Nanobody substitutions against a macro domain protein

The binder covers a surface of helices, loops and strands that mixes acidic and basic side chains with an exposed tyrosine. This surface belongs to a macro domain-containing protein from Petrotogaceae, and the binder is a nanobody. All structures and outcomes here come from computational prediction, not from experiment.

Target sequence: MNETLKLIKFKNFYVEIVKGDITIEKTDAIVNAANEMLQHGGGLARLIAQKGGIIVERESNDFINSYGELEVGDVAVTTGGNLPAKHIIHAVGPVWFGGNKDEKKLLFNAITNSLKKAEDMNLTSIALPAVSCGIFRYPVELAVPVYKEACEEFDKTNPKSLKTIRFIVFDEGYDKVFLEVF

Starting nanobody: QVQLQESGGGLVQPGGSLRLSCAASGLTSSIYYMGWFRQAPGKEREFVAMISIRRGRTDYADSVKGRFTISRDNGKNTVYLQMDSLKPEDTAVYYCAASLSGGRRYANENVYQSWGQGTQVTVSS

Predicted structure:
Amino acid sequence: MNETLKLIKFKNFYVEIVKGDITIEKTDAIVNAANEMLQHGGGLARLIAQKGGIIVERESNDFINSYGELEVGDVAVTTGGNLPAKHIIHAVGPVWFGGNKDEKKLLFNAITNSLKKAEDMNLTSIALPAVSCGIFRYPVELAVPVYKEACEEFDKTNPKSLKTIRFIVFDEGYDKVFLEVF
Amino acid sequence: QVQLQESGGGLVQPGGSLRLSCAASGLTSSIYYMGWFRQAPGKEREFVAMISIRRGRTDYADSVKGRFTISRDNGKNTVYLQMDSLKPEDTAVYYCAASLSGGRRYANENVYQSWGQGTQVTVSS
């Protein structure tokens, strides 16, 4: 069962730091840590695709067939399939190569584009994992401040629909970093 | 929900220059990239140039590389196409387009959801 550790009030929405499993979240959308080809073969992406069922894979392939690969920082949307969440926002965060390949800006774009997409879809809630921090190797201590900056910049746009942003933290020790920054 | 308005077209002699503008309004924060396409009479609409709004990356059709430059206004939702060394074969209606979907197939007109009405460029001696 997911456990809310902290609630932070922004001007237009709340941010929650949550310990648990993103695949059981009942938010309008969850964010998947995706790659540019929407091939959900490893890490969290594999688990999300497995639990979402075949329709998630089919819609991912349909996106690629219609529009081509995503660029890093971009998002694509599929249904949630068998997940409690109705939508999956597949966000392409950067792979970490040491910080000199624009990774901070690309991660910022992946998070803000996820939030903007949810707002454009008139969603009220979204759950995000620690995008880029797993097999993409982004150091969590460097990533979490970027997530906060993304929330702050999104708040400045005065969103009307999105009221709850939940960061779902699974990995041991990541909750400590989120709690220190948020 | 994105509206686009082109301006800057006109008549110019070969070797001359024109600058087209495209002003975007509405849900402009949803735009991944903007492009220019053109259509000569009796021909299919063809890709001219694109700019990624978030990254500033550009690409051009081979026929205009080195002569045309796409750019954007910082903090505003306006994209420009500077057209230098114009040739009679550049005569066409030029359309601005915006993609709300993203993806790398930006040279394909079918990936653009919003289009302007077009502006005529005529290069005539």

Residues are numbered sequentially along each chain, without an antibody scheme. Each step makes substitutions in the nanobody and is compared with the parent, the best design so far.

1. In the binder, CDR1 Tyr32 rests on target Asp74 and hydrogen-bonds to the Val75 backbone, while CDR3 Ser101 lies against target Tyr67. Following Y32D and S101Y, how does predicted binding compare with the parent's? It is worse, and no reliable pose emerges. Asp32 would bring negative charge near Asp74, a possible cause.

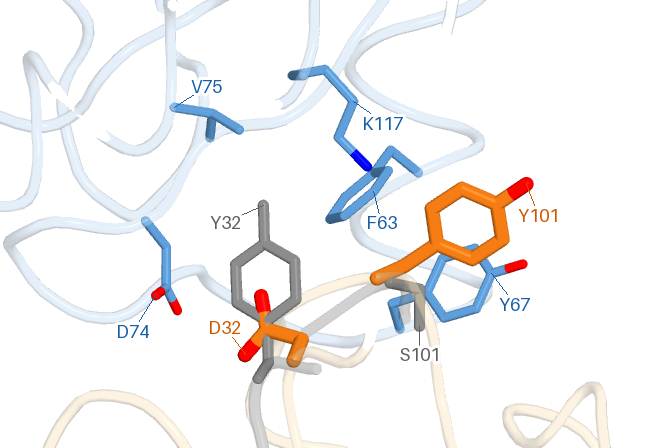
Y32D and S101Y near target Tyr67, Asp74 and Val75, with old side chains gray, new ones orange and target residues blue. Only one of the repeated predictions is pictured each time, with dashes for its possible hydrogen bonds; the description keeps to bonds found in a majority of the models.

2. CDR1 Ser30 hydrogen-bonds to target Asp120. Is it true that S30D, with Y32G at the Asp74 contact, would impair predicted recognition? True, severely, and the pose becomes uncertain. Charge repulsion at Asp120 and loss of the tyrosine ring could both contribute.

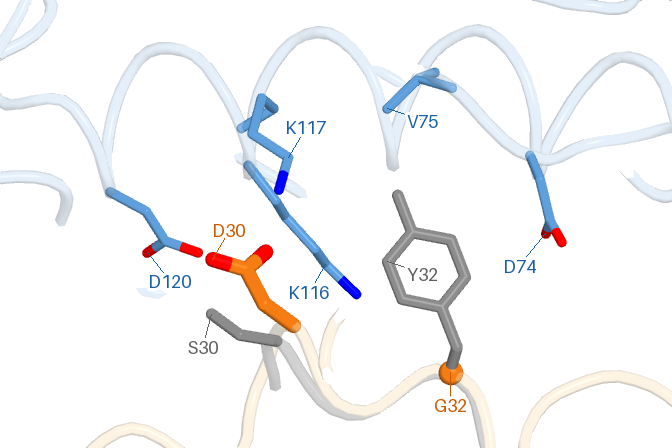
S30D and Y32G overlaid on the parent's pose, near target Asp74, Val75 and Asp120.

3. CDR3 Gly103 grazes target Tyr67, Gly68 and Glu69, and Ser101 meets Tyr67. Would you agree that S101Y with G103T makes a better predicted binder? Disagree; it is far worse, with no dependable pose. The loop may need glycine's small size or flexibility.

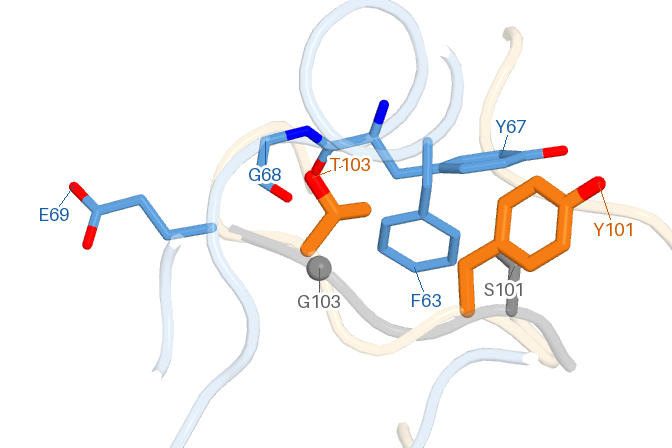
S101Y and G103T overlaid on the parent's pose, near target Phe63, Tyr67, Gly68 and Glu69.

4. CDR2 Arg55 forms a salt bridge with target Glu71 and touches Leu106, while CDR3 Gly102 brushes Tyr67. Would R55H and G102A change predicted binding? Yes, it strengthens, and this variant becomes the parent. His55 lies against Glu71 and hydrogen-bonds to Asp74. Ala102 meets Leu70 and Asp74, so its methyl may fill a small gap, though either substitution could explain the gain.

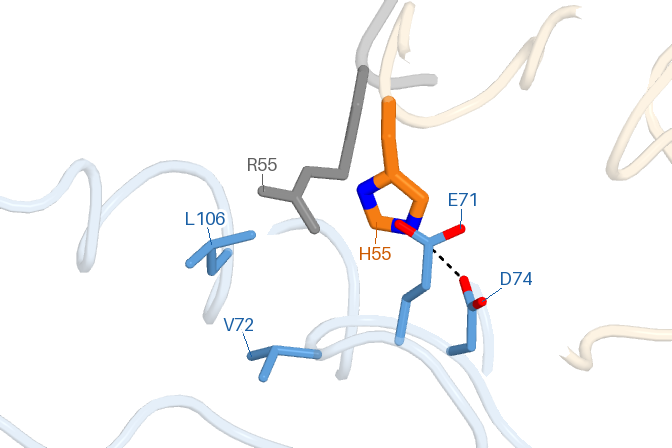
R55H near target Glu71, Asp74 and Leu106.

5. Binder Tyr32 still rests on Asp74. CDR3 Arg105 hydrogen-bonds to the backbone of target Ile64, Asn65 and Tyr67, and lies along Tyr67 and Gly68. Would swapping in Y32R and R105W be a predicted upgrade? No, a large downgrade, without a credible pose. Tryptophan probably cannot reproduce arginine's reach to the backbone, and Tyr32 is lost too.

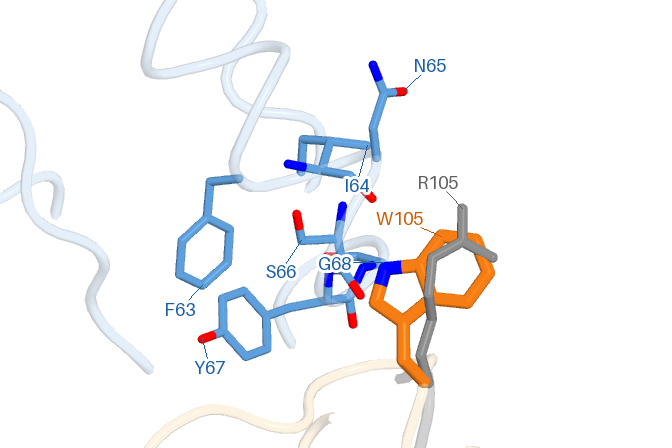
R105W overlaid on the parent's pose, near target Ile64, Asn65 and Tyr67.

6. Binder Arg105 holds that same backbone stretch, and CDR3 Val111 touches target Tyr67. After R105K and V111L, how does predicted binding compare? It is worse. Lys105 keeps every contact but the Ile64 hydrogen bond, and Leu111 still meets Tyr67. The missing bond or leucine's different shape might be responsible.

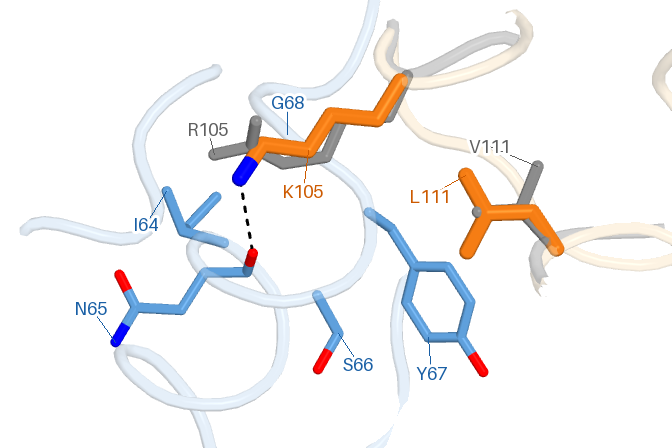
R105K and V111L near target Ile64, Asn65 and Tyr67.

7. In CDR2, Arg54 hydrogen-bonds to target Asn113 and Arg57 pairs with Glu71. Is it true that R54Y and R57Y would impair predicted recognition? No, it stays about level, and the parent is kept. Each tyrosine touches and hydrogen-bonds to the same partner, while binder Arg104 gains a salt bridge to Glu71, perhaps compensating for the lost one.

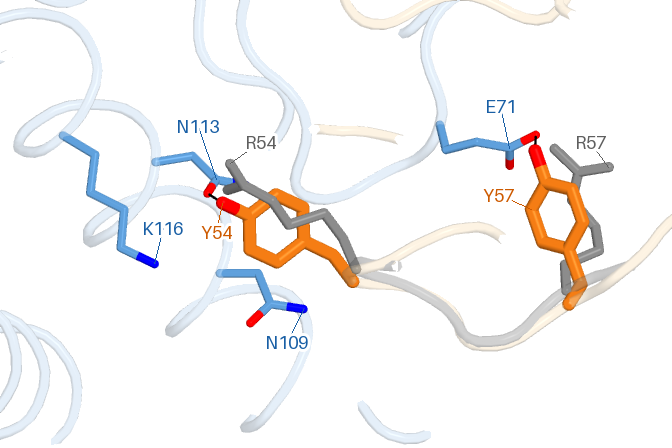
R54Y and R57Y near target Glu71, Asn113 and Lys116.

8. CDR2 Ser52 only skims target Glu71, as Gly103 skims Tyr67 to Glu69. Do you agree that S52R with G103L improves predicted binding? Disagree; it is much worse, and placement is unreliable. Both add bulk where there may be little room.

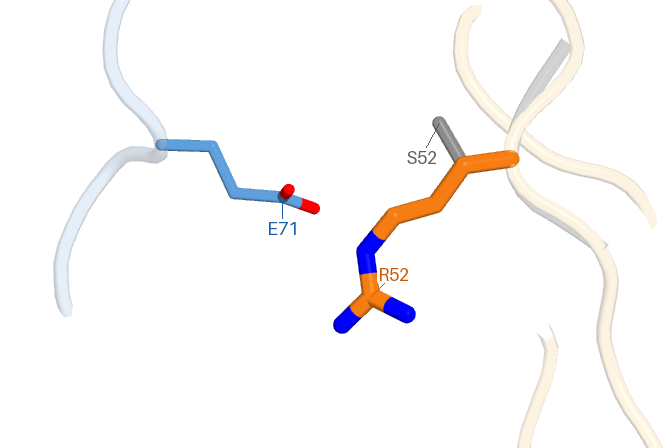
S52R overlaid on the parent's pose, near target Glu71.

9. Binder Ser101 touches target Tyr67, and Ala102 touches Leu70 and Asp74. Would S101V and A102V alter predicted binding? Yes, it weakens greatly, with no trustworthy pose. Adjacent beta-branched residues may distort the loop.

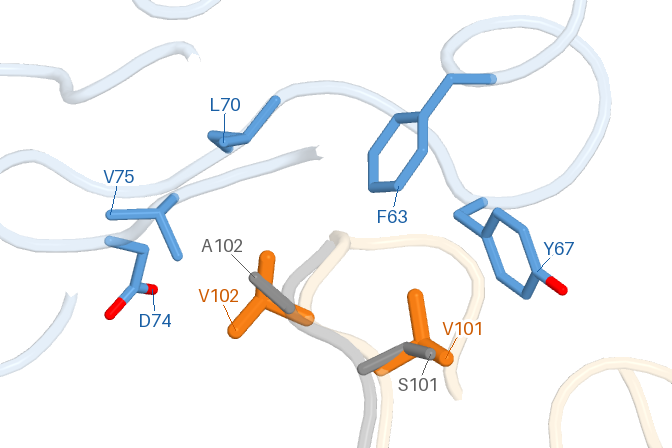
S101V and A102V near target Tyr67, Leu70 and Asp74.

10. Beyond the Ala102 contacts with Leu70 and Asp74, binder Gln113 lightly touches target Tyr67. Suppose A102V and Q113V go in: is that a predicted upgrade? No, a downgrade. Val102 adds target Phe63 to its contacts, but Val113 makes no lasting contact and the Ser30 bond to Asp120 disappears. The larger side chain at 102 may shift the binder.

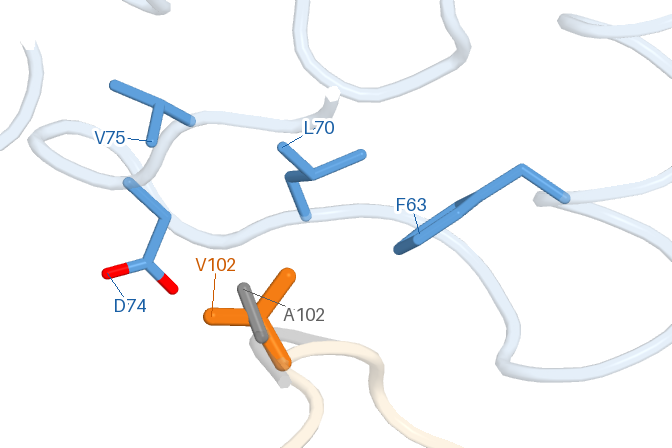
A102V near target Phe63, Leu70 and Asp74.

11. CDR3 Arg104 makes backbone hydrogen bonds with target Tyr67 and Glu69, a salt bridge with Glu69 and contact with Glu71. Tyr32 sits on Asp74. Following Y32L and R104Y, how does predicted binding fare? Far worse, with no convincing pose. Removing a positive charge from this acidic loop is a likely cost, although every variant lacking Tyr32 has also lost ground.

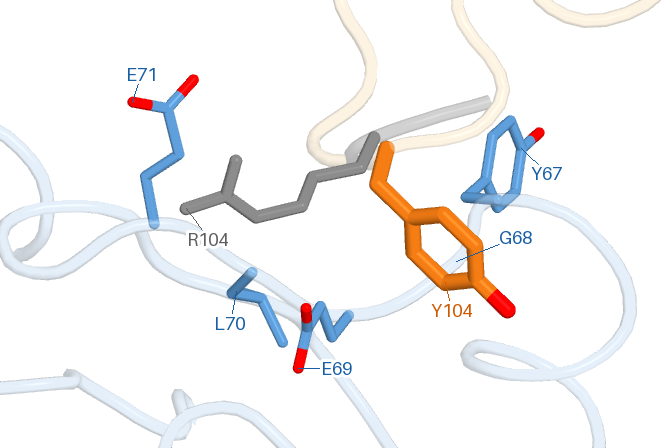
R104Y overlaid on the parent's pose, near target Tyr67, Glu69 and Glu71.

12. Binder Ser101 meets target Tyr67, and Arg105 holds the backbone at Ile64, Asn65 and Tyr67. Is it true that S101Y with R105K would impair predicted recognition? No, it improves, giving a new parent. Tyr101 contacts both Phe63 and Tyr67, plausibly outweighing the Ile64 bond that Lys105 gives up. Both substitutions appeared in losing pairs, so their partners, or the arrival of His55 and Ala102, may matter.

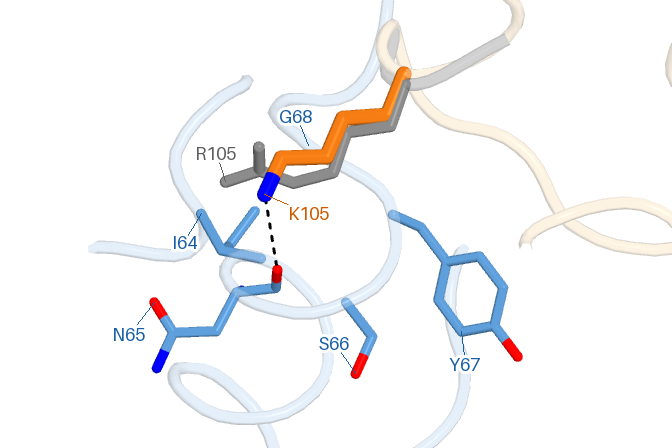
R105K near target Ile64, Asn65, Tyr67 and Gly68.

13. Neither CDR1 Met34 nor CDR3 Tyr106 consistently touches the target. Would you agree that M34V with Y106L makes a better predicted binder? Disagree; it is far worse. The replacements stay off the target too, but binder Arg104 stops packing against Glu69. Direct contacts explain little; the original residues may support the loops.

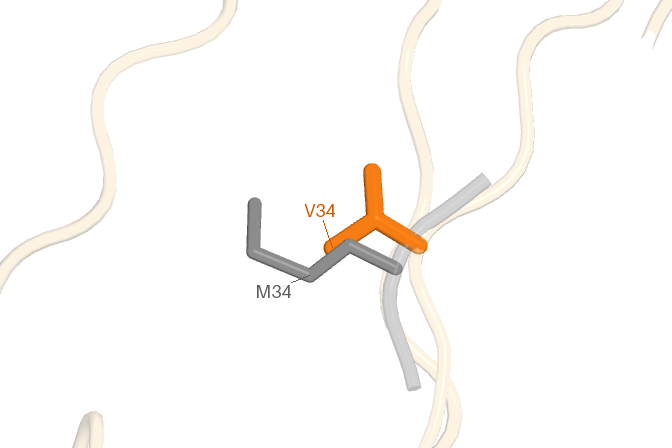
M34V, with no target residue close enough to draw.

14. Binder Tyr101 lies against target Phe63 and Tyr67, and Val111 against Tyr67. Would Y101F and V111A change predicted binding? Yes, it weakens. Phe101 keeps both partners, but Ala111 only grazes Ser66 and Tyr67, and binder Arg54 loses packing against Asn113. Reduced cover of Tyr67 or the missing hydroxyl could be the cause.

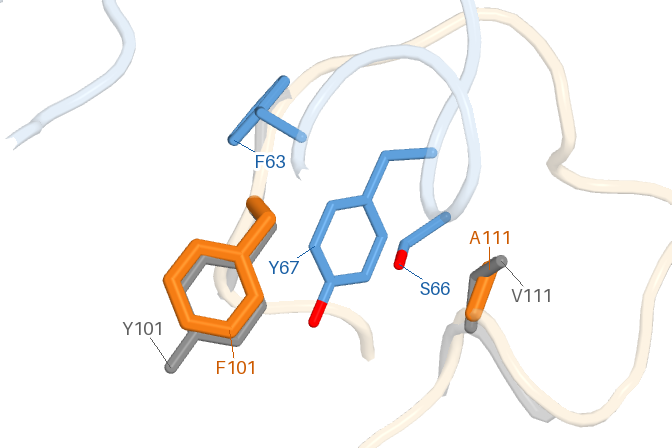
Y101F and V111A near target Phe63, Ser66 and Tyr67.

15. CDR1 Ser29 brushes target Asp120, and Gly103 brushes Tyr67 to Glu69 and Asp74. Would S29T and G103Q be a predicted upgrade? No, a steep downgrade, with an uncertain pose. As with threonine and leucine, a side chain at 103 may crowd the interface.

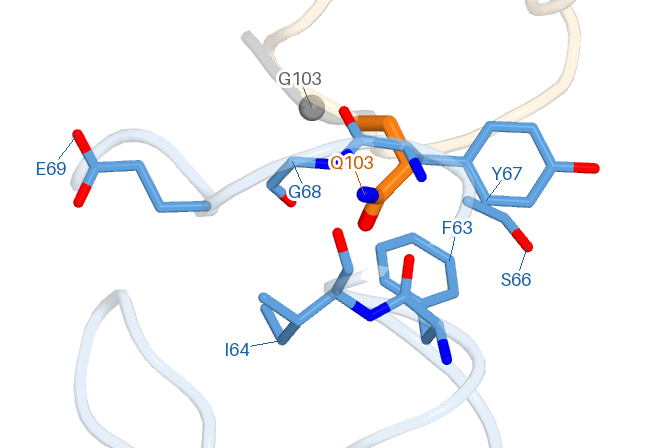
G103Q overlaid on the parent's pose, near target Tyr67, Gly68 and Glu69.

16. Binder Ser29 and Gly103 make those same light contacts. After S29T and G103N, how does predicted binding compare? It is far worse, again without a reliable pose. Shortening the amide side chain brings no rescue, which suggests a need for glycine, though S29T is common to both steps.

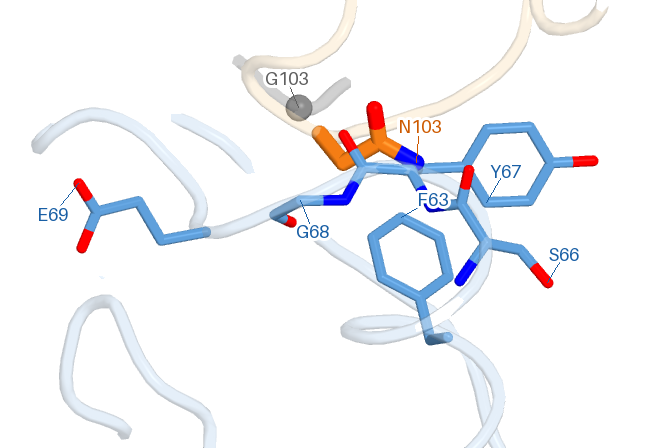
G103N overlaid on the parent's pose, near target Tyr67, Gly68 and Glu69.

17. Binder His55 touches target Gly73 and hydrogen-bonds to Asp74, while Tyr101 meets Phe63 and Tyr67. Is it true that H55D and Y101H would impair predicted recognition? No, it improves, and both are kept. His101 retains both aromatic partners and adds a hydrogen bond to Tyr67, whereas Asp55 has no stable target contact. Binder Tyr32 regains its Val75 backbone bond and Arg104 bridges to Glu71, although Arg54 loses packing against Asn113. The new bonds may explain the gain, but neither substitution is tested alone.

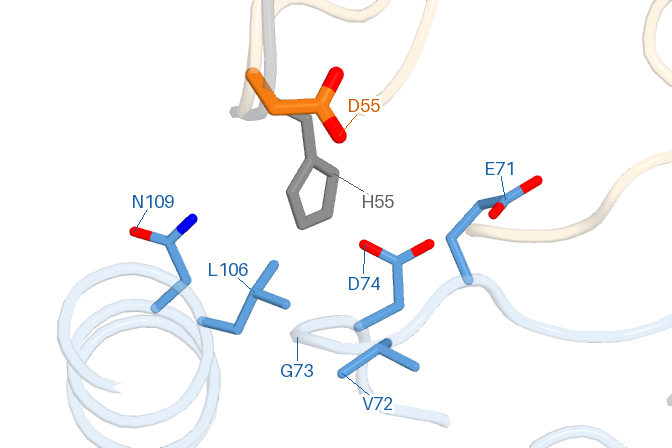
H55D near target Glu71, Gly73 and Asp74.

The best design comes from step 17 and carries R55D, S101H, G102A and R105K relative to the start. It is predicted to bind far better than the starting nanobody, with moderate confidence in the modelled interface.

Final nanobody: QVQLQESGGGLVQPGGSLRLSCAASGLTSSIYYMGWFRQAPGKEREFVAMISIRDGRTDYADSVKGRFTISRDNGKNTVYLQMDSLKPEDTAVYYCAASLHAGRKYANENVYQSWGQGTQVTVSS

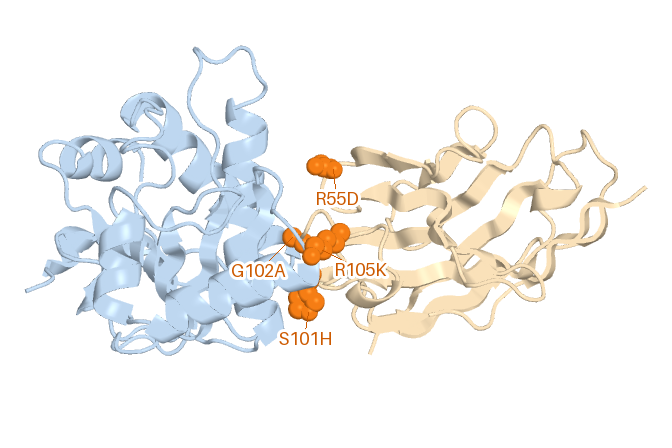
The whole final complex, with the target pale blue, the binder pale orange and side chains that differ from the start as orange spheres.

The predictions favor a CDR3 that follows the target's backbone from Asn65 to Glu69. At binder position 101 they favor a polar aromatic ring against Phe63 and Tyr67, followed by a small alanine beside Asp74 and glycine at 103. Arg104 supplies positive charge for target Glu36, Glu69 and Glu71, lysine or arginine at 105 reaches the backbone, and Val111 covers Tyr67.

Outside CDR3, they favor Tyr32 against target Asp74 and Val75, and Ser30 bonded to Asp120. CDR2 looks more tolerant: positions 54 and 57 accept arginines or tyrosines, and 55 needs no direct contact.

The predictions disfavor variants that add a side chain at 103, put valine at 102, resize Val111, replace Tyr32 or Arg104, or disturb Met34 and Tyr106. Because every step pairs two substitutions, these preferences for individual positions remain inferences.